Designing a minibinder for an HTH crp-type domain-containing protein

A tryptophan, bearing the largest of all side chains, sits on a helix at the binding site of our target, an HTH crp-type domain-containing protein. Facing it is a 75-residue minibinder made of two helices joined by a long loop.

Target sequence: MQMNVLEERDFNFHKVWLQHLVNSLDGISNQRLRLAFWIIDHLDRENKLTMTQRAIAKESGMSYQTVSRTMRALQEGTPAFLVKINSGAYRVNPDVIWKGSYSNRMGICYEYRSEQEKGPQEG

Starting binder sequence: SEEEERKLDARLEKRLPEVFEEVSKKVPPFAPEGDEEAPGYGVSPAFFRAFKKAALKAIDEEAAEVKKEEEEEEQ

The tryptophan is the target's W17. Every edit is made in the binder, and each mutant is compared with the parent sequence, meaning the best design so far. All structures are computed, and changes in binding reflect how a structure prediction model rates each interface, with nothing measured.

1. What does V43M+A55L do to binding? Prediction: The mutant is expected to bind much more weakly. Loop residue 43 trades target W17 for H14, while residue 55 in helix 2 reaches target L33 as well as F37. The binder shifts, and its L56 loses target F37. The larger side chains may not fit, though either edit could be responsible.

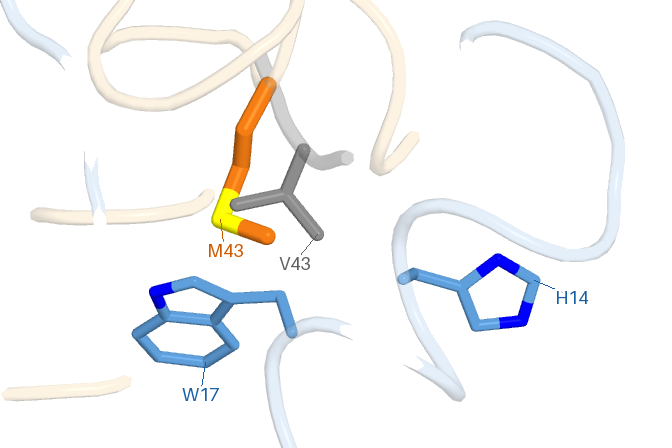
V43M beside target H14 and W17, with the old side chain gray, the new one orange and target residues blue. These views use one predicted model apiece and draw its polar contacts as dashes; the text counts only contacts that most of the models share.

2. What happens when F48Y adds a hydroxyl in helix 2? Prediction: Modelled affinity is higher, and this mutant becomes the parent sequence. The ring still lies against target W17, F37, I40 and I97, and the tyrosine now hydrogen-bonds to target D41. The gain probably comes from adding a polar bond without giving up hydrophobic packing.

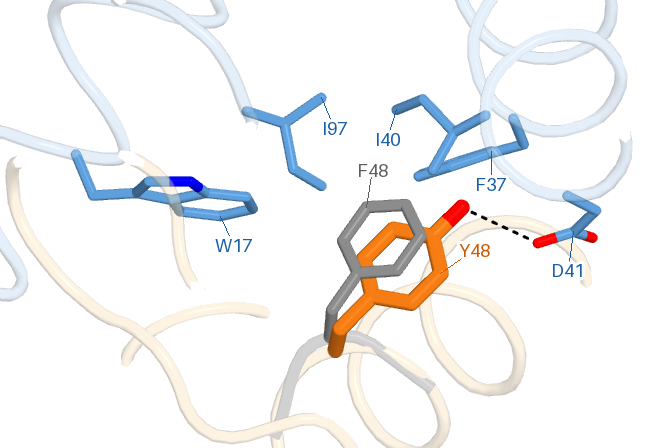
F48Y among target W17, F37, I40, D41 and I97.

3. How does the loop pair P39M+V43I fare? Prediction: Computed affinity is about the same, so the parent sequence stays. Binder P39 only grazes target W98, whereas methionine rests on I97, and isoleucine at 43 adds target H14 to W17. The loop also gains backbone hydrogen bonds to the target, but binder Y48 loses I97, which may offset these additions.

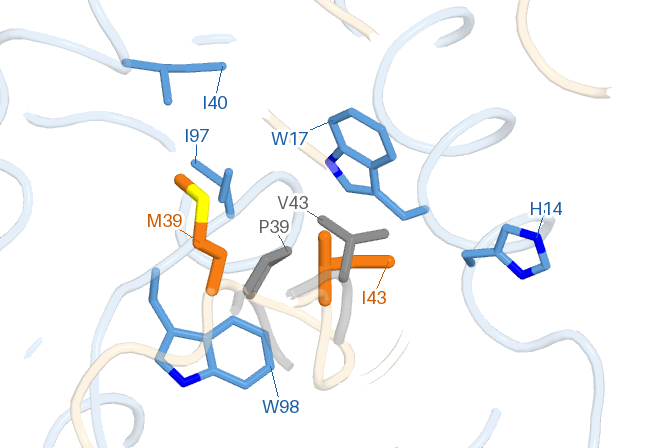
P39M+V43I near target H14, W17, I97 and W98, with the old binder overlaid on the new pose.

4. What should we expect from P29S+Y48R? Prediction: Binding is modelled as far weaker. In the loop, serine keeps proline's contact with target H14 and adds a hydrogen bond. Arginine at 48 retains only target I97, losing W17, F37, I40 and the bond to D41, and brings its positive charge near target K99. That makes Y48R the likelier cause.

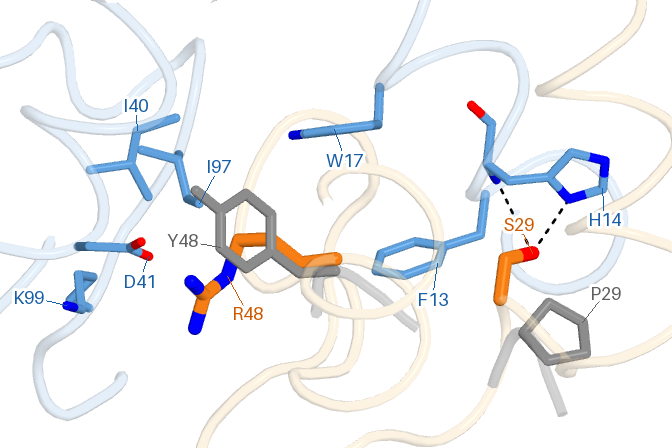
P29S+Y48R with target H14, W17, I40, D41, I97 and K99.

5. And A55P on its own? Prediction: This mutant is predicted to bind much more weakly. Proline touches target F37 as alanine does, but the binder repositions: its E13 leaves target I28, and its F20 moves from target H14 and W17 toward V22 and L33. Proline lacks the backbone hydrogen that a helix uses for bonding, so it plausibly distorts helix 2.

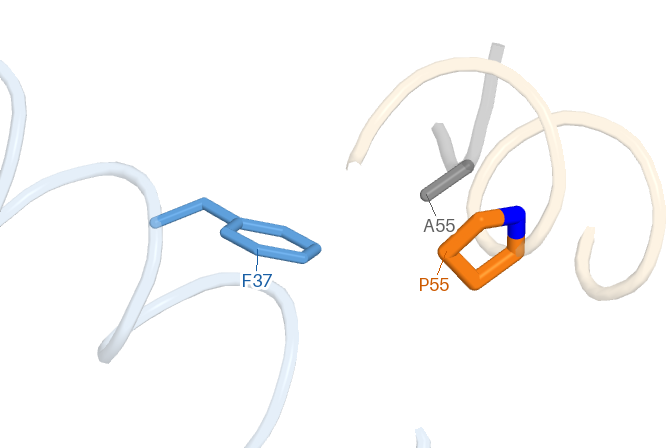
A55P next to target F37.

6. Where does E36K+A55V take us? Prediction: The mutant is expected to bind more tightly, and both edits join the parent sequence. Valine keeps target F37 and adds L33, while binder I59 gains target R34. Loop residue 36 gives up faint contacts with target S101 and Y102, and binder S24 loses its hydrogen bond to target H14. Better filling at 55 is a reasonable explanation, but neither edit is tested alone.

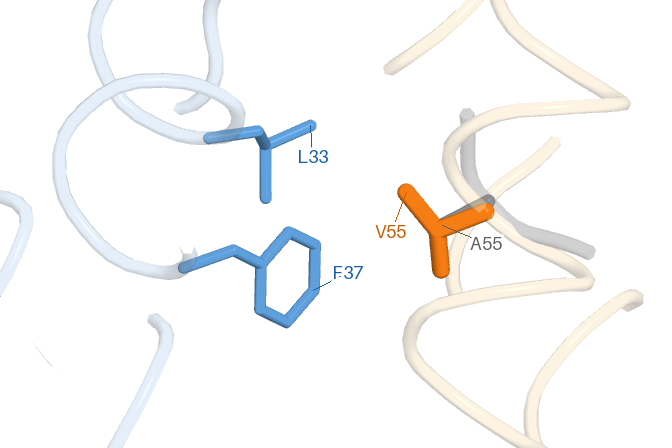
A55V with target L33 and F37.

7. What does P39M+V43I do in this new parent sequence? Prediction: Modelled binding is essentially unchanged, and the edits are dropped. Methionine meets target I97 and K99, and isoleucine again adds H14. Binder Y41 exchanges target R105 for packing on W17 and hydrogen bonds to H20 and the D95 backbone. The contacts do not explain why these additions bring no benefit.

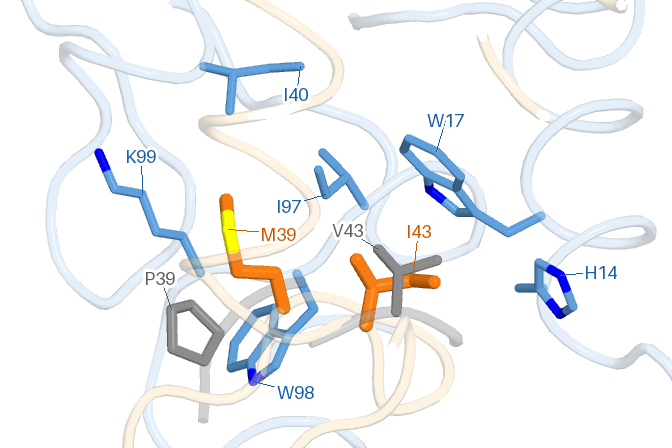
P39M+V43I alongside target H14, W17, I97, W98 and K99.

8. How does helix 2 respond to K52Y? Prediction: Computed affinity is far lower. Tyrosine lies against target F37 and D41 as lysine does, but it has no positive charge to form lysine's salt bridge with D41. That loss probably matters, although binder E13 and L56 also part from target I28 and F37, respectively.

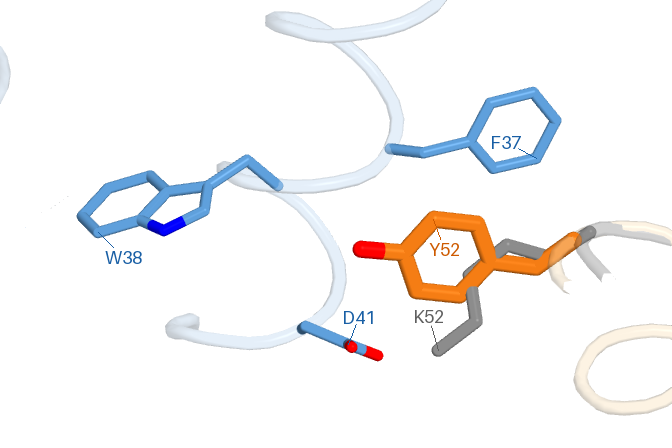
K52Y beside target F37, W38 and D41.

9. What if F20R+I59R places an arginine in each helix? Prediction: Much weaker binding is expected. Binder F20 spans target H14, K15, W17 and L18, of which arginine keeps only L18. At 59, arginine hydrogen-bonds to target N30 but loses packing on L33 and R34, and sits near R34's like charge. The binder shifts, and lost packing, repulsion or both could be to blame.

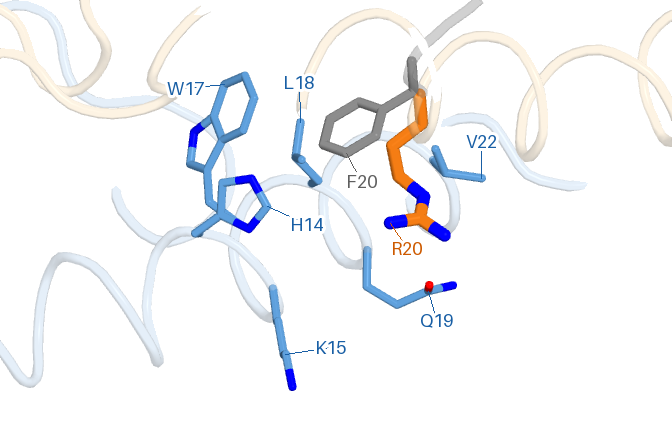
F20R with target H14, K15, W17, L18, Q19 and V22.

10. What about L8R, early in helix 1? Prediction: The mutant is modelled to bind more weakly. Leucine rests against target N30, which arginine hardly reaches. This suggests that even a polar target residue can offer a useful surface to a nonpolar side chain.

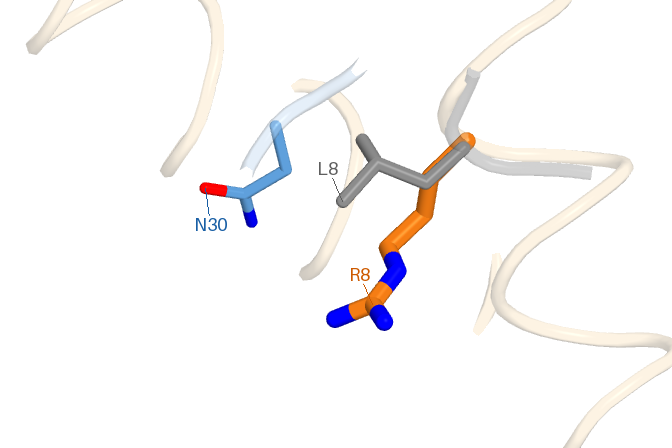
L8R near target N30.

11. Which way does A38P+F51N move binding? Prediction: Expected affinity is lower. In the loop, proline finds target Y102, where alanine has no stable partner. In helix 2, binder F51 lies against target W17 and F37, whereas asparagine only brushes W17 and L18, and the binder moves. Losing the aromatic ring probably outweighs the new loop contact.

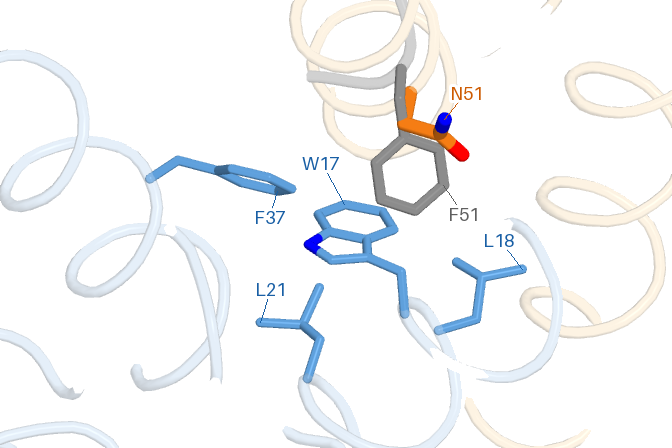
F51N among target W17, L18, L21 and F37.

12. How does F51K alone compare with the parent sequence? Prediction: It is computed to bind far more weakly. Lysine reaches target W17 and L18 but misses F37, and as the binder shifts, its F20 loses target H14. Together with the previous mutant, this suggests that a polar or charged group is a poor substitute for a ring that meets both target aromatics.

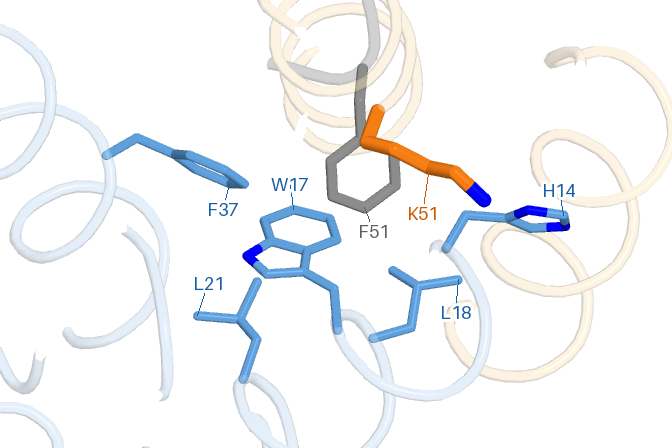
F51K with target H14, W17, L18, L21 and F37.

13. What follows from G40A+L56V? Prediction: Modelled affinity is much lower. Loop residue 40 moves from skimming target I97 and W98 to lying against K15 and W17. In helix 2, the shorter valine loses target F37 and scarcely meets R34. The binder settles differently, with its D9 and L12 losing their hold on target N30. Reduced loop flexibility or the shorter reach at 56 could each account for this.

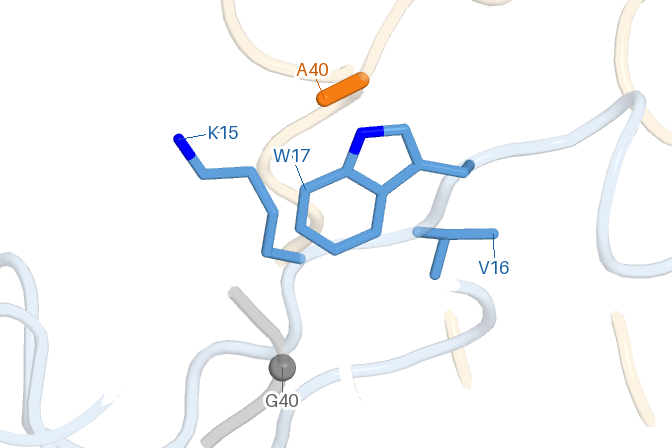
G40A near target K15, V16 and W17, with the old binder overlaid on the new pose.

14. What does V43I do by itself? Prediction: Computed binding stays about level, and valine is retained. Isoleucine keeps target W17 and adds H14, so the position seems to accept either branched side chain, with no evident reward for the extra contact.

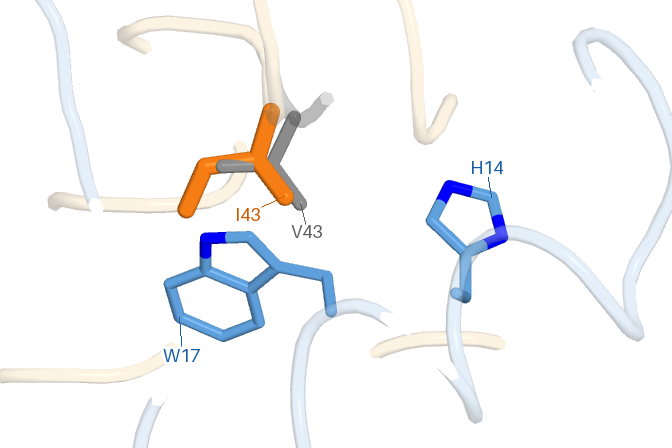
V43I beside target H14 and W17.

15. What is the effect of S24A+P39M? Prediction: Expected affinity is much the same, and neither edit is kept. Residue 24 in helix 1 loses a glancing contact with target H14, and methionine again finds I97. Binder Y41 swaps target R105 for V16, W17 and a hydrogen bond to H20. The loop appears to have several comparable arrangements.

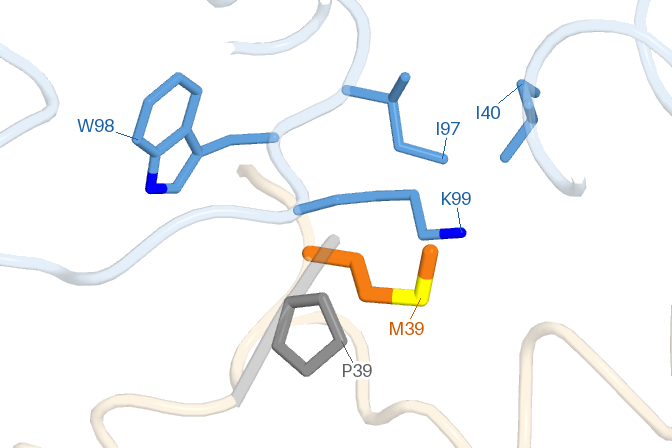
P39M with target I40, I97, W98 and K99.

16. How does Y48F+I59N turn out? Prediction: The mutant is predicted to bind much more weakly. Phenylalanine keeps the packing at 48 and regains target W17, but cannot hydrogen-bond to D41. Asparagine bonds to target N30 while losing L33 and R34, and the salt bridge from binder D60 to target R34 disappears. Both edits probably contribute, since one undoes an earlier gain and the other removes hydrophobic packing.

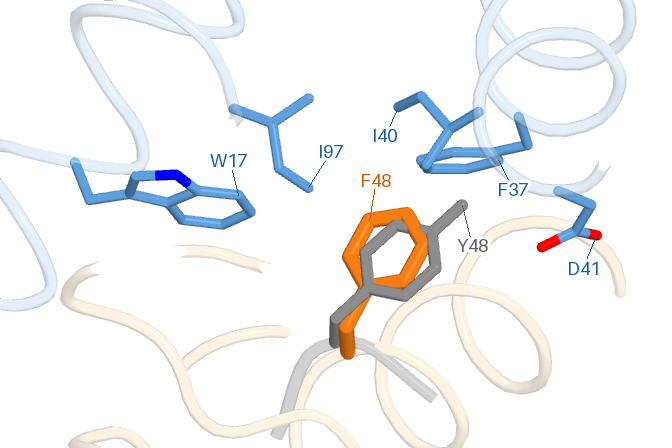
Y48F among target W17, F37, I40, D41 and I97.

The best design overall is mutant 6, which carries E36K+F48Y+A55V relative to the start. It is predicted to bind more tightly than the starting binder, and its interface is modelled with confidence.

Final binder sequence: SEEEERKLDARLEKRLPEVFEEVSKKVPPFAPEGDKEAPGYGVSPAFYRAFKKAVLKAIDEEAAEVKKEEEEEEQ

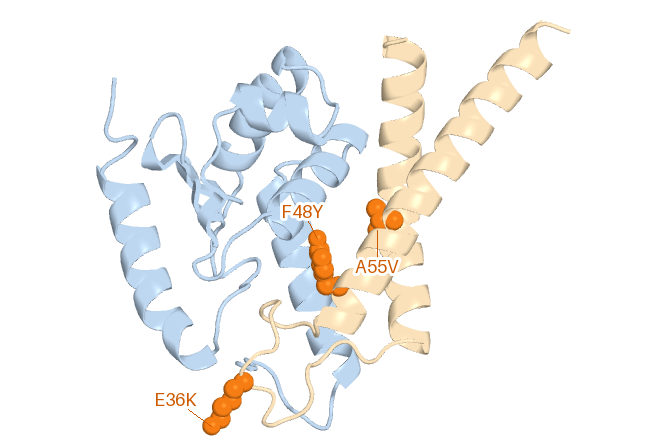
The whole final complex, with the target pale blue, the binder pale orange and the side chains that differ from the start as orange spheres.

So what does this target want from a binder? The predictions favor aromatic rings on the hydrophobic surface around target W17 and F37, supplied by binder F20, Y48 and F51. Aliphatic side chains extend that packing: binder V55, L56 and I59 together cover target N30, L33, R34 and F37, while binder L8, L12 and L16 line the stretch from target I28 to L33. Valine appears to suit position 55, though its edit is only tested in a pair.

The predictions also favor polar partners for the target's charged residues. Target D41 takes a hydrogen bond from binder Y48 and a salt bridge from binder K52, each supported by a single edit, and target R34 pairs with binder D60. Extra loop contacts from methionine at 39 or isoleucine at 43 bring no clear predicted gain.

Single edits argue against proline at binder position 55, lysine at 51, arginine at 8 and tyrosine at 52. Paired edits argue, less directly, against arginine at 20, 48 or 59, asparagine at 51 or 59, and the combinations V43M+A55L and G40A+L56V. Across these mutants, the predictions favor adding a hydrogen bond only where the hydrophobic packing around it survives.